# Shaping a minibinder against VapC9

The target is the ribonuclease VapC9 from Mycobacterium tuberculosis: MIVVDASAALAALLNDGQARQLIAAERLHVPHLVDSEIASGLRRLAQRDRLGAADGRRALQTWRRLAVTRYPVVGLFERIWEIRANLSAYDASYVALAEALNCALVTADLRLSDTGQAQCPITVVPR

The starting design is a helical minibinder of 74 residues: NNKAEKMAKEVQELAASVVREYKAKGGSESDKKTLNKAEDQLEEILEKFGVGSSERMRILDVVLDNLEAILKAQ

A model of the two together, with the target as the first chain:
Amino acid sequence: MIVVDASAALAALLNDGQARQLIAAERLHVPHLVDSEIASGLRRLAQRDRLGAADGRRALQTWRRLAVTRYPVVGLFERIWEIRANLSAYDASYVALAEALNCALVTADLRLSDTGQAQCPITVVPR
Amino acid sequence: NNKAEKMAKEVQELAASVVREYKAKGGSESDKKTLNKAEDQLEEILEKFGVGSSERMRILDVVLDNLEAILKAQ
Repeated sequence: MIVVDASAALAALLNDGQARQLIAAERLHVPHLVDSEIASGLRRLAQRDRLGAADGRRALQTWRRLAVTRYPVVGLFERIWEIRANLSAYDASYVALAEALNCALVTADLRLSDTGQAQCPITVVPR
Repeated sequence: NNKAEKMAKEVQELAASVVREYKAKGGSESDKKTLNKAEDQLEEILEKFGVGSSERMRILDVVLDNLEAILKAQ
């Protein structure tokens, strides 16, 4: 099982690559905020003609159909607060969830691996 | 403090530059193309200052929506 952030989810939804392979092979765990972030990323790409509107809708439907376990962030507040000096609450939500589940966080963001605060494995995937 | 202030300055300077160039071109370049360039440049600034992926998405939403509104008002 893995925790994925929106950057990894977007990479998997839009591109054939390592992110798609991992997401297809693993049970997915996410904080609730990931859904809004995925929708936001797709919206921005569509607004800038980097993604067709139909392709954006298809990506949302694909994400909707995936078997994903979703978690309230409120249960992660203590850990989010502990690492607040190094990570925003948004990024810390993913780290705290992966730590709580004792599994890897999969991200397309190299800087998350460099924080030094994470007590979970961080797998960085290309976009 | 200094890092956040420097980042805010670079974002403000980028936004001002985007509007100035758009006005100078008299609308010959589409607002979508202008906003795509601005998004790439903004992402580079945020990455330089170590802003994480999730926080970057929120900043991009706010800044680019504001820029789009300004460009449409031209």

The target site has a basic side, including Arg43, Arg44, Arg48 and Arg50, and an acidic patch, where Glu37, Asp91 and Asp109 lie near Tyr90. The binder covers it with helices 2 and 3 and their connecting loop.

All structures and binding outcomes here are computed, not measured. Each round makes replacements in the parent, the best design so far.

## The connecting loop and helix 3

What does p.Gly52Asn/p.Glu55Tyr do? Binder Gly52 grazes target Asp91 and Asp109, while Glu55 rests against target Ser88, near the like charge of Asp91. The variant ranks worse and is dropped. Removing a repulsion looks sensible, but there is no reliable structure to explain the result.

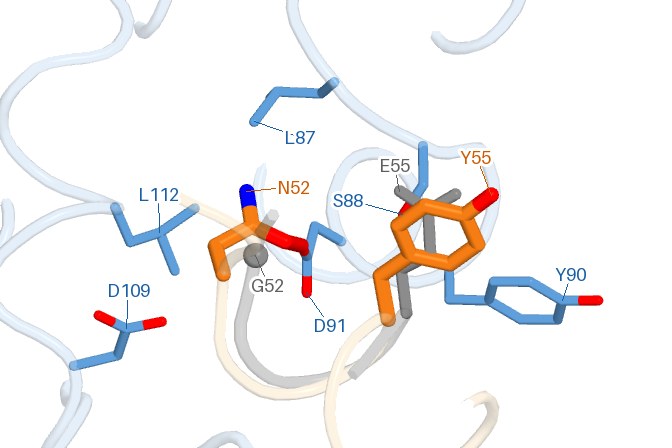
Replacements p.Gly52Asn/p.Glu55Tyr, with old side chains gray, new ones orange, and target residues including Ser88, Asp91 and Asp109 blue. Dashes in these pictures mark polar contacts in a single prediction; only those that persist from model to model count as bonds in the text.

How does p.Leu35Arg/p.Ser54Phe/p.Leu60Met fare? The binder's leucines lie against target Arg48 and Arg44, respectively, and its Ser54 hydrogen-bonds to target Glu37 and Asp91. This combination is predicted to bind worse, so the parent stays. Its placement is uncertain, but phenylalanine lacks serine's hydroxyl, and the new arginine may repel target Arg48.

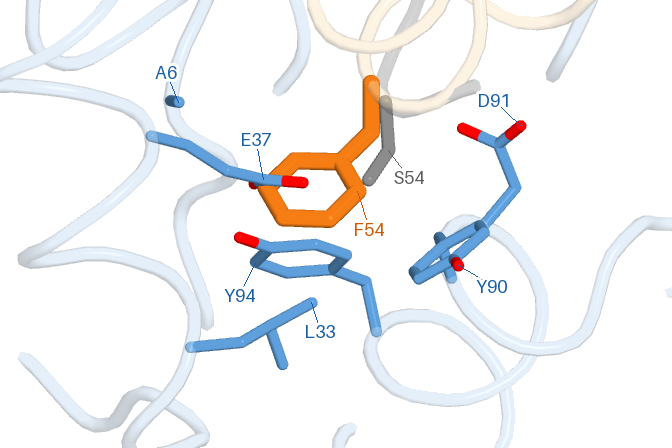
Replacement p.Ser54Phe, overlaid on the parent's pose, beside target Glu37, Tyr90 and Asp91.

What follows from p.Glu47Asp/p.Met57Gln/p.Asp65Asn? Binder Glu47 brushes target Arg111 and Arg127, Met57 meets target Ala6 and Glu37, and Asp65 forms a salt bridge with target Arg43. The set is expected to hurt and is discarded. No dependable pose emerges, though neutralizing Asp65 plausibly costs attraction.

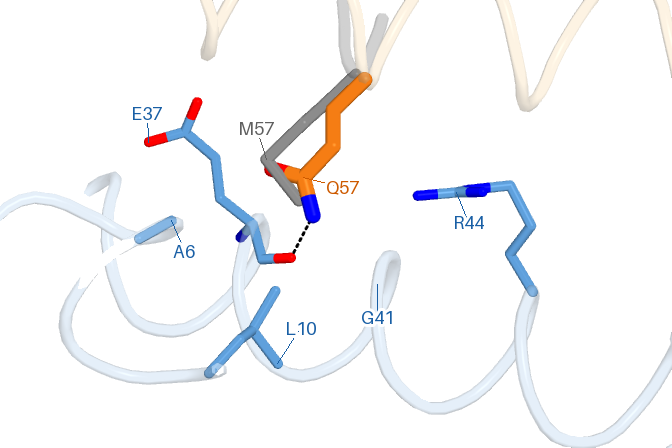
Replacement p.Met57Gln among target Ala6, Glu37 and Arg44.

Where does p.Glu43Gln/p.Ser53Ala/p.Leu60Ile lead? Binder Glu43 pairs with target Arg127, Ser53 makes backbone hydrogen bonds with target Asp91 and Asp109, and Leu60 leans on target Arg44. The result is inferior by the score and is not kept. Its contacts are unresolved; backbone bonds could survive alanine, but the lost charge, lost hydroxyl or altered branching might matter.

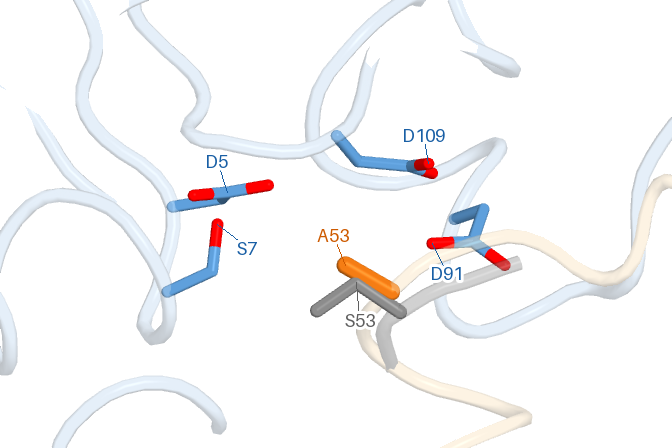
Replacement p.Ser53Ala near target Asp5, Ser7, Asp91 and Asp109.

## Helix 2 and the start of helix 3

What happens with p.Glu39Arg/p.Glu43Pro/p.Glu55Asp? Binder Glu39 bridges to target Arg44 and Arg48, Glu43 pairs with target Arg127, and Glu55 touches target Ser88. These replacements are expected to reduce affinity, and the parent stands. Although the pose is doubtful, arginine facing arginines and proline within a helix are both plausible liabilities.

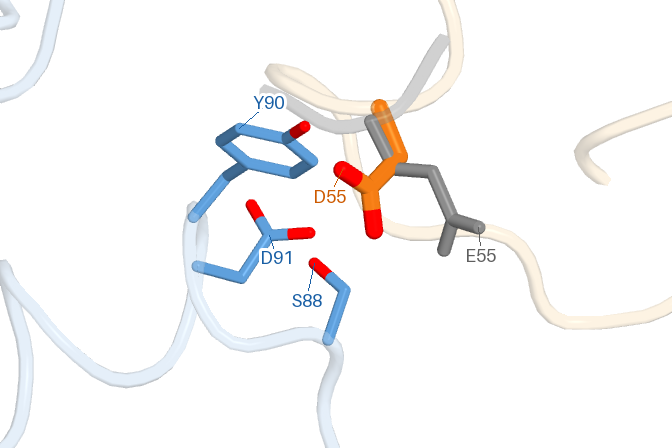
Replacement p.Glu55Asp, overlaid on the parent's pose, with target Ser88, Tyr90 and Asp91.

How does p.Asn36Ser/p.Glu39Gly compare? Binder Asn36 hydrogen-bonds to the backbone of target Arg48 and touches Arg50, while Glu39 pairs with target Arg44 and Arg48. The variant ranks worse and is set aside. It cannot be placed reliably; perhaps nothing here compensates for removing the salt bridges.

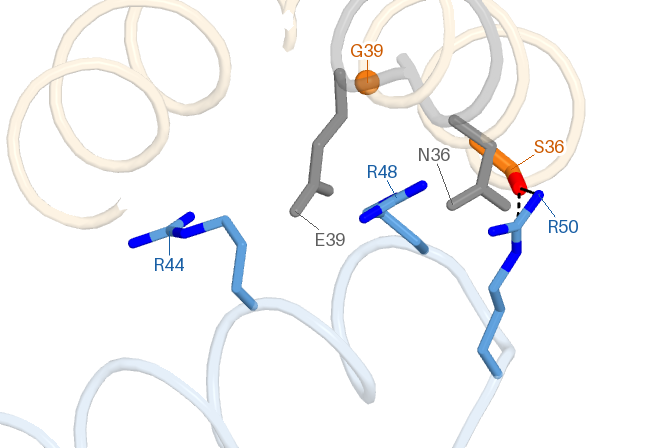
Replacements p.Asn36Ser/p.Glu39Gly facing target Arg44, Arg48 and Arg50.

What comes of p.Lys48Ser/p.Glu55Tyr? Binder Lys48 has no lasting target contact, and Glu55 sits against target Ser88, close to acidic Asp91. This variant is predicted to bind better and becomes the parent.

Binder Tyr55 lies against target Ser88 and Tyr90 and makes a backbone hydrogen bond with Asp91. Binder Ser48 only skims target Arg111. Elsewhere, binder Arg58 gains packing against target Glu37, while Met57 loses its backbone bond to target Arg44. Trading repulsion for aromatic packing probably helps, but tyrosine is not tested alone, and it ranks worse alongside Asn52 in the first round.

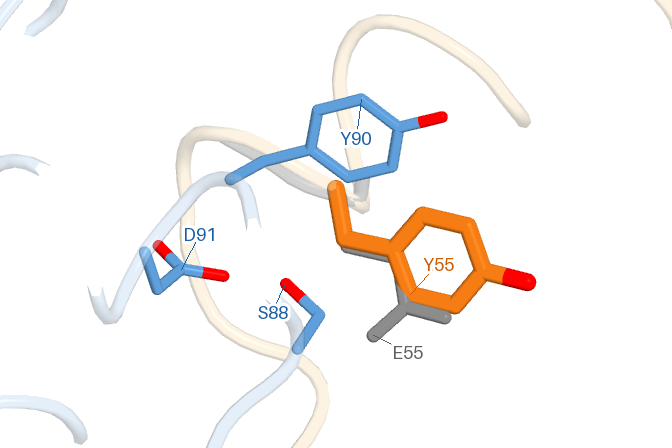
Replacement p.Glu55Tyr beside target Ser88, Tyr90 and Asp91.

What does p.Asn36Ser/p.Glu39Gly/p.Gly52Asn do on this parent? Binder Asn36 hydrogen-bonds to target Arg48 and Arg50, Glu39 pairs with target Arg44 and Arg48, and Gly52 grazes target Asp91 and Asp109. The set is expected to enhance affinity, and all three replacements carry forward.

Binder Asn52 nestles against target Asp91 and Leu112 and hydrogen-bonds to Asp109. Ser36 keeps bonds to target Arg48 and Arg50, while Gly39 hardly reaches Arg48. Binder Asp40 gains a salt bridge with target Arg48, and Leu35 and Met57 settle against target Gln47 and Ser40, respectively. In exchange, binder Lys32 and Arg56 lose their bridges to target Asp49 and Asp109, and Leu60 leaves target Arg44.

A neutral hydrogen-bond donor at 52 plausibly suits the acidic patch. Yet all three replacements appear in earlier losing rounds, so their value seems to depend on the surrounding sequence.

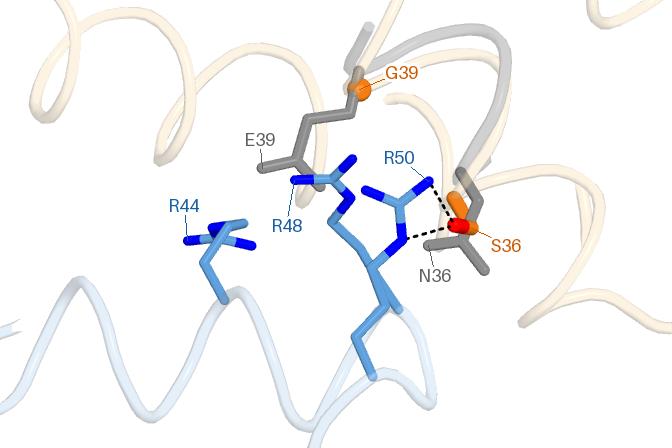
Replacements p.Asn36Ser/p.Glu39Gly with target Arg44, Arg48 and Arg50.

## The arginine cluster and the acidic patch

How does p.Leu35Gln/p.Asp40Phe/p.Tyr55Phe turn out? Binder Leu35 touches target Gln47, Asp40 bridges to target Arg48 and Arg50, and Tyr55 covers target Ser88 and Tyr90. The variant ranks far worse, leaving the parent unchanged. No trustworthy pose is available, but swapping an acid for a bulky nonpolar ring beside arginines is a likely cost.

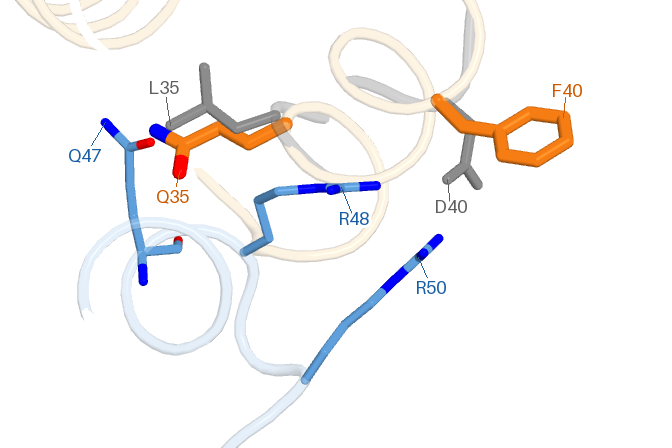
Replacements p.Leu35Gln/p.Asp40Phe, overlaid on the parent's pose, near target Gln47, Arg48 and Arg50.

What about p.Asn52Val/p.Met57Tyr/p.Arg58Met? Binder Asn52 hydrogen-bonds to target Asp109, Met57 contacts target Glu37 and Ser40, and Arg58 pairs with target Glu37. Predicted binding is far worse, and the set is dropped. The geometry is uncertain, but polar partners for the target's acids disappear, and tyrosine may crowd position 57.

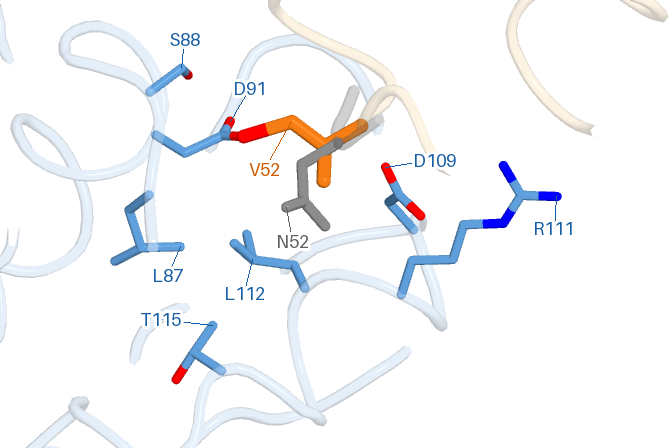
Replacement p.Asn52Val among target Leu87, Asp91, Asp109 and Leu112.

What results from p.Ser36Ala/p.Glu47Ala/p.Asp61Gly? Binder Ser36 bonds to target Arg48 and Arg50, Glu47 pairs with target Arg127, and Asp61 engages target Ser40 and Arg44. The design is far inferior by the score and is discarded. It has no settled pose; stripping these polar groups probably removes useful hydrogen bonds and salt bridges.

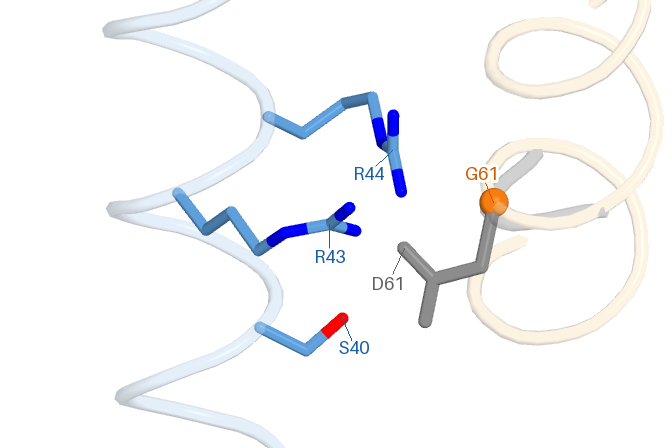
Replacement p.Asp61Gly, overlaid on the parent's pose, beside target Ser40, Arg43 and Arg44.

## The periphery and the helix faces

What is the effect of p.Gly27Lys/p.Lys37Glu? Neither binder residue touches the target consistently. The pair is expected to hurt greatly and is not kept. Contacts do not explain this, and the pose is unreliable; possibly the binder's loop needs glycine's flexibility at 27.

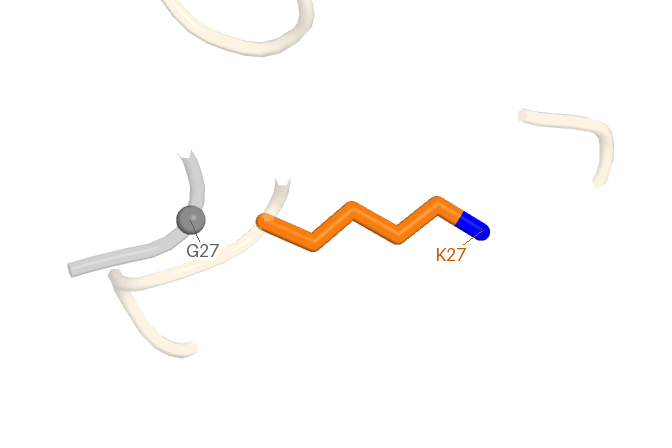
Replacement p.Gly27Lys, with no target residue close enough to draw.

Where does p.Glu43Lys/p.Arg56His/p.Asp61Asn land? Binder Glu43 pairs with target Arg127, Arg56 sits near that same positive charge, and Asp61 holds target Ser40 and Arg44. It ranks far worse, so the parent remains. New contacts are unknown, but reversing one acid's charge and neutralizing another may outweigh any relief at 56.

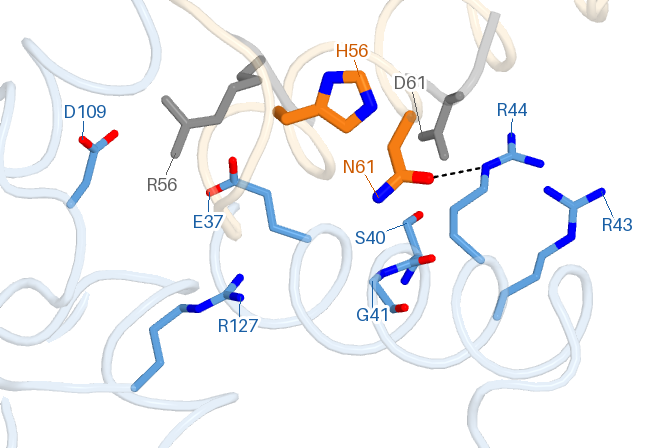
Replacements p.Arg56His/p.Asp61Asn near target Ser40, Arg44, Asp109 and Arg127.

How does p.Leu35Lys/p.Ser36Arg/p.Glu68Ala fare? Binder Leu35 and Glu68 both touch target Gln47, the latter with a hydrogen bond, and Ser36 bonds to target Arg48 and Arg50. The set is expected to reduce affinity sharply and is dropped. Its placement is unclear, though added positive charge probably repels the target's arginines.

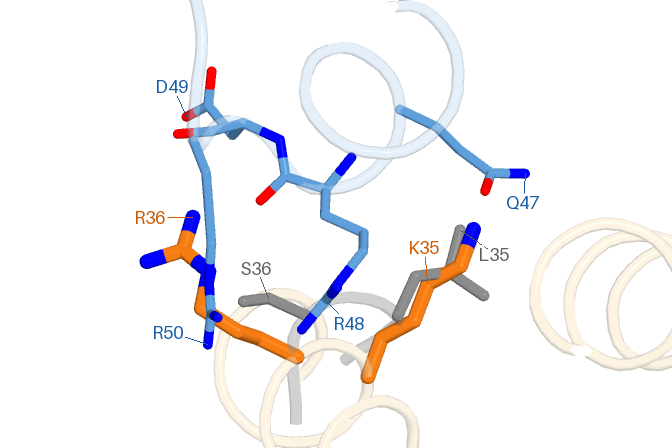
Replacements p.Leu35Lys/p.Ser36Arg, overlaid on the parent's pose, facing target Gln47, Arg48 and Arg50.

What does restoring starting residues with p.Ser36Asn/p.Asn52Gly/p.Tyr55Glu do? Binder Ser36 meets target Arg48 and Arg50, Asn52 bonds to target Asp109, and Tyr55 rests on target Ser88 and Tyr90. This variant is predicted to bind far worse and is set aside. Though no firm pose results, it presumably gives up packing around target Asp91 and restores repulsion there.

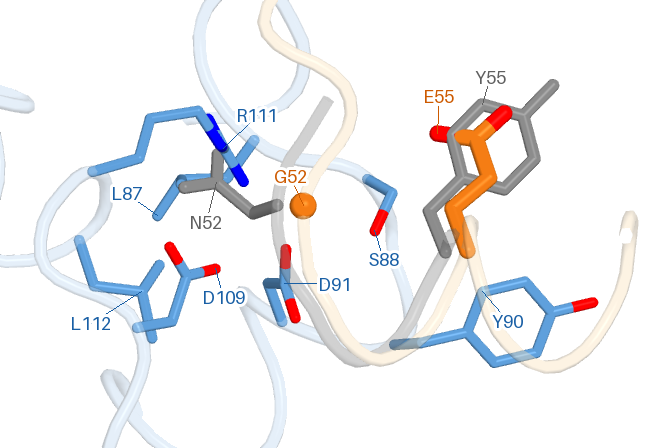
Replacements p.Asn52Gly/p.Tyr55Glu with target Ser88, Tyr90, Asp91 and Asp109.

What happens with p.Gly39Glu/p.Arg56Asp? Binder Gly39 scarcely meets target Arg48, and Arg56 lies near target Arg127. By the score the pair is far inferior, and the parent stays. Without a reliable structure, one guess is that Asp56 repels target Asp109, this position's partner in the starting design.

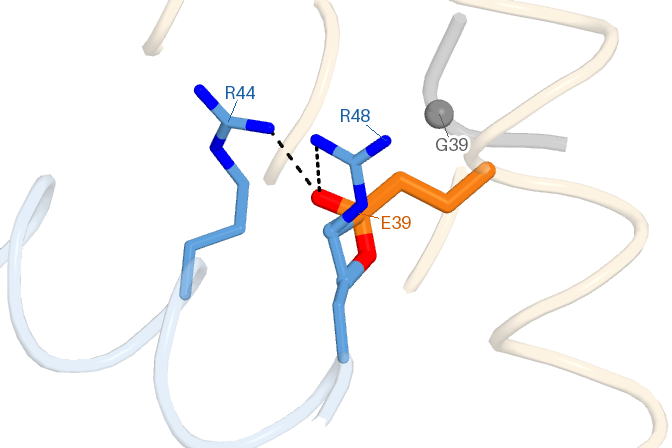
Replacement p.Gly39Glu facing target Arg44 and Arg48.

## Along helix 3

What follows from p.Ser54Asp/p.Asp61Glu/p.Glu68Lys? Binder Ser54 hydrogen-bonds to target Glu37 and Asp91, Asp61 engages target Ser40 and Arg44, and Glu68 bonds to target Gln47. The combination ranks far worse and is discarded. Its contacts cannot be assigned, but an acid placed among the target's acids is a likely penalty.

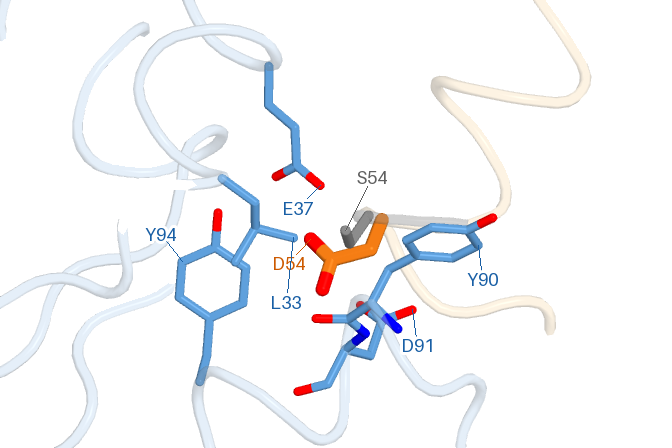
Replacement p.Ser54Asp, overlaid on the parent's pose, among target Glu37, Tyr90 and Asp91.

How does p.Lys37Glu/p.Met57Gly/p.Asn66Arg compare? Binder Met57 lies against target Glu37 and Ser40, while binder Lys37 and Asn66 lack persistent target contacts. The variant is superior by the score and becomes the parent.

Binder Gly57 makes a backbone hydrogen bond with target Arg44; the other new residues still have no steady partners. Binder Asn52 reaches target Leu87, and Leu60 returns to target Arg44. Meanwhile, binder Leu35 leaves target Gln47, and Arg58 loses its packing and salt bridge with target Glu37. Less bulk at 57 may let helix 3 seat more snugly, though no replacement is isolated. The result also suggests that p.Gly27Lys is the costlier half of its earlier pairing with p.Lys37Glu.

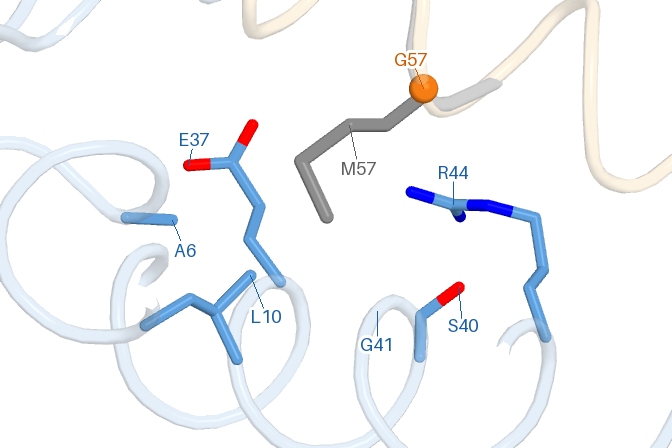
Replacement p.Met57Gly near target Glu37, Ser40, Gly41 and Arg44.

## The whole interface

The best design overall carries p.Asn36Ser/p.Lys37Glu/p.Glu39Gly/p.Lys48Ser/p.Gly52Asn/p.Glu55Tyr/p.Met57Gly/p.Asn66Arg. It ranks far better than the start, and its interface is predicted with confidence.

Its sequence is: NNKAEKMAKEVQELAASVVREYKAKGGSESDKKTLSEAGDQLEEILESFGVNSSYRGRILDVVLDRLEAILKAQ

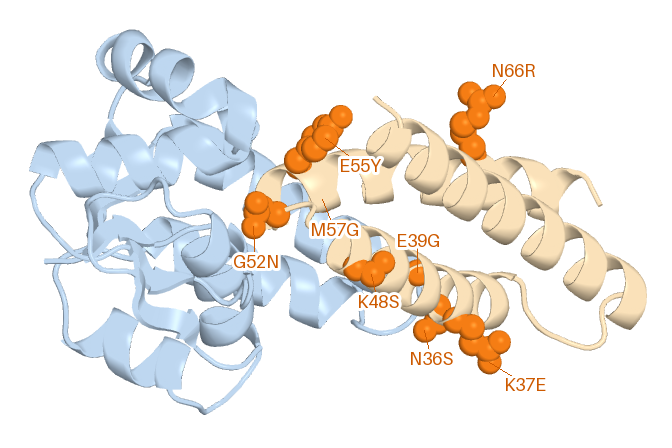
The final complex, with the target pale blue, the binder pale orange and side chains that differ from the start as orange spheres.

What does VapC9 want from a binder? At the acidic patch, the predictions favor neutral residues that hydrogen-bond and pack: binder Asn52, Ser53 and Ser54, followed by aromatic Tyr55 against target Ser88 and Tyr90. Further along, they favor a design with tiny Gly57 and nonpolar Leu60 beside target Arg44.

Opposite the target's arginines, they favor acids at binder positions 40, 43, 47, 61 and 65, with a small polar residue at 36 and Glu68 reaching target Gln47. Not every salt bridge is needed, since some vanish in better-ranked designs.

Because replacements come in groups, the warnings are inferences. The predictions disfavor added positive charge facing the arginines, an acid or bulky ring at binder position 54, an acid at 55 or 56, proline within helix 2, and loss of the loop's Gly27.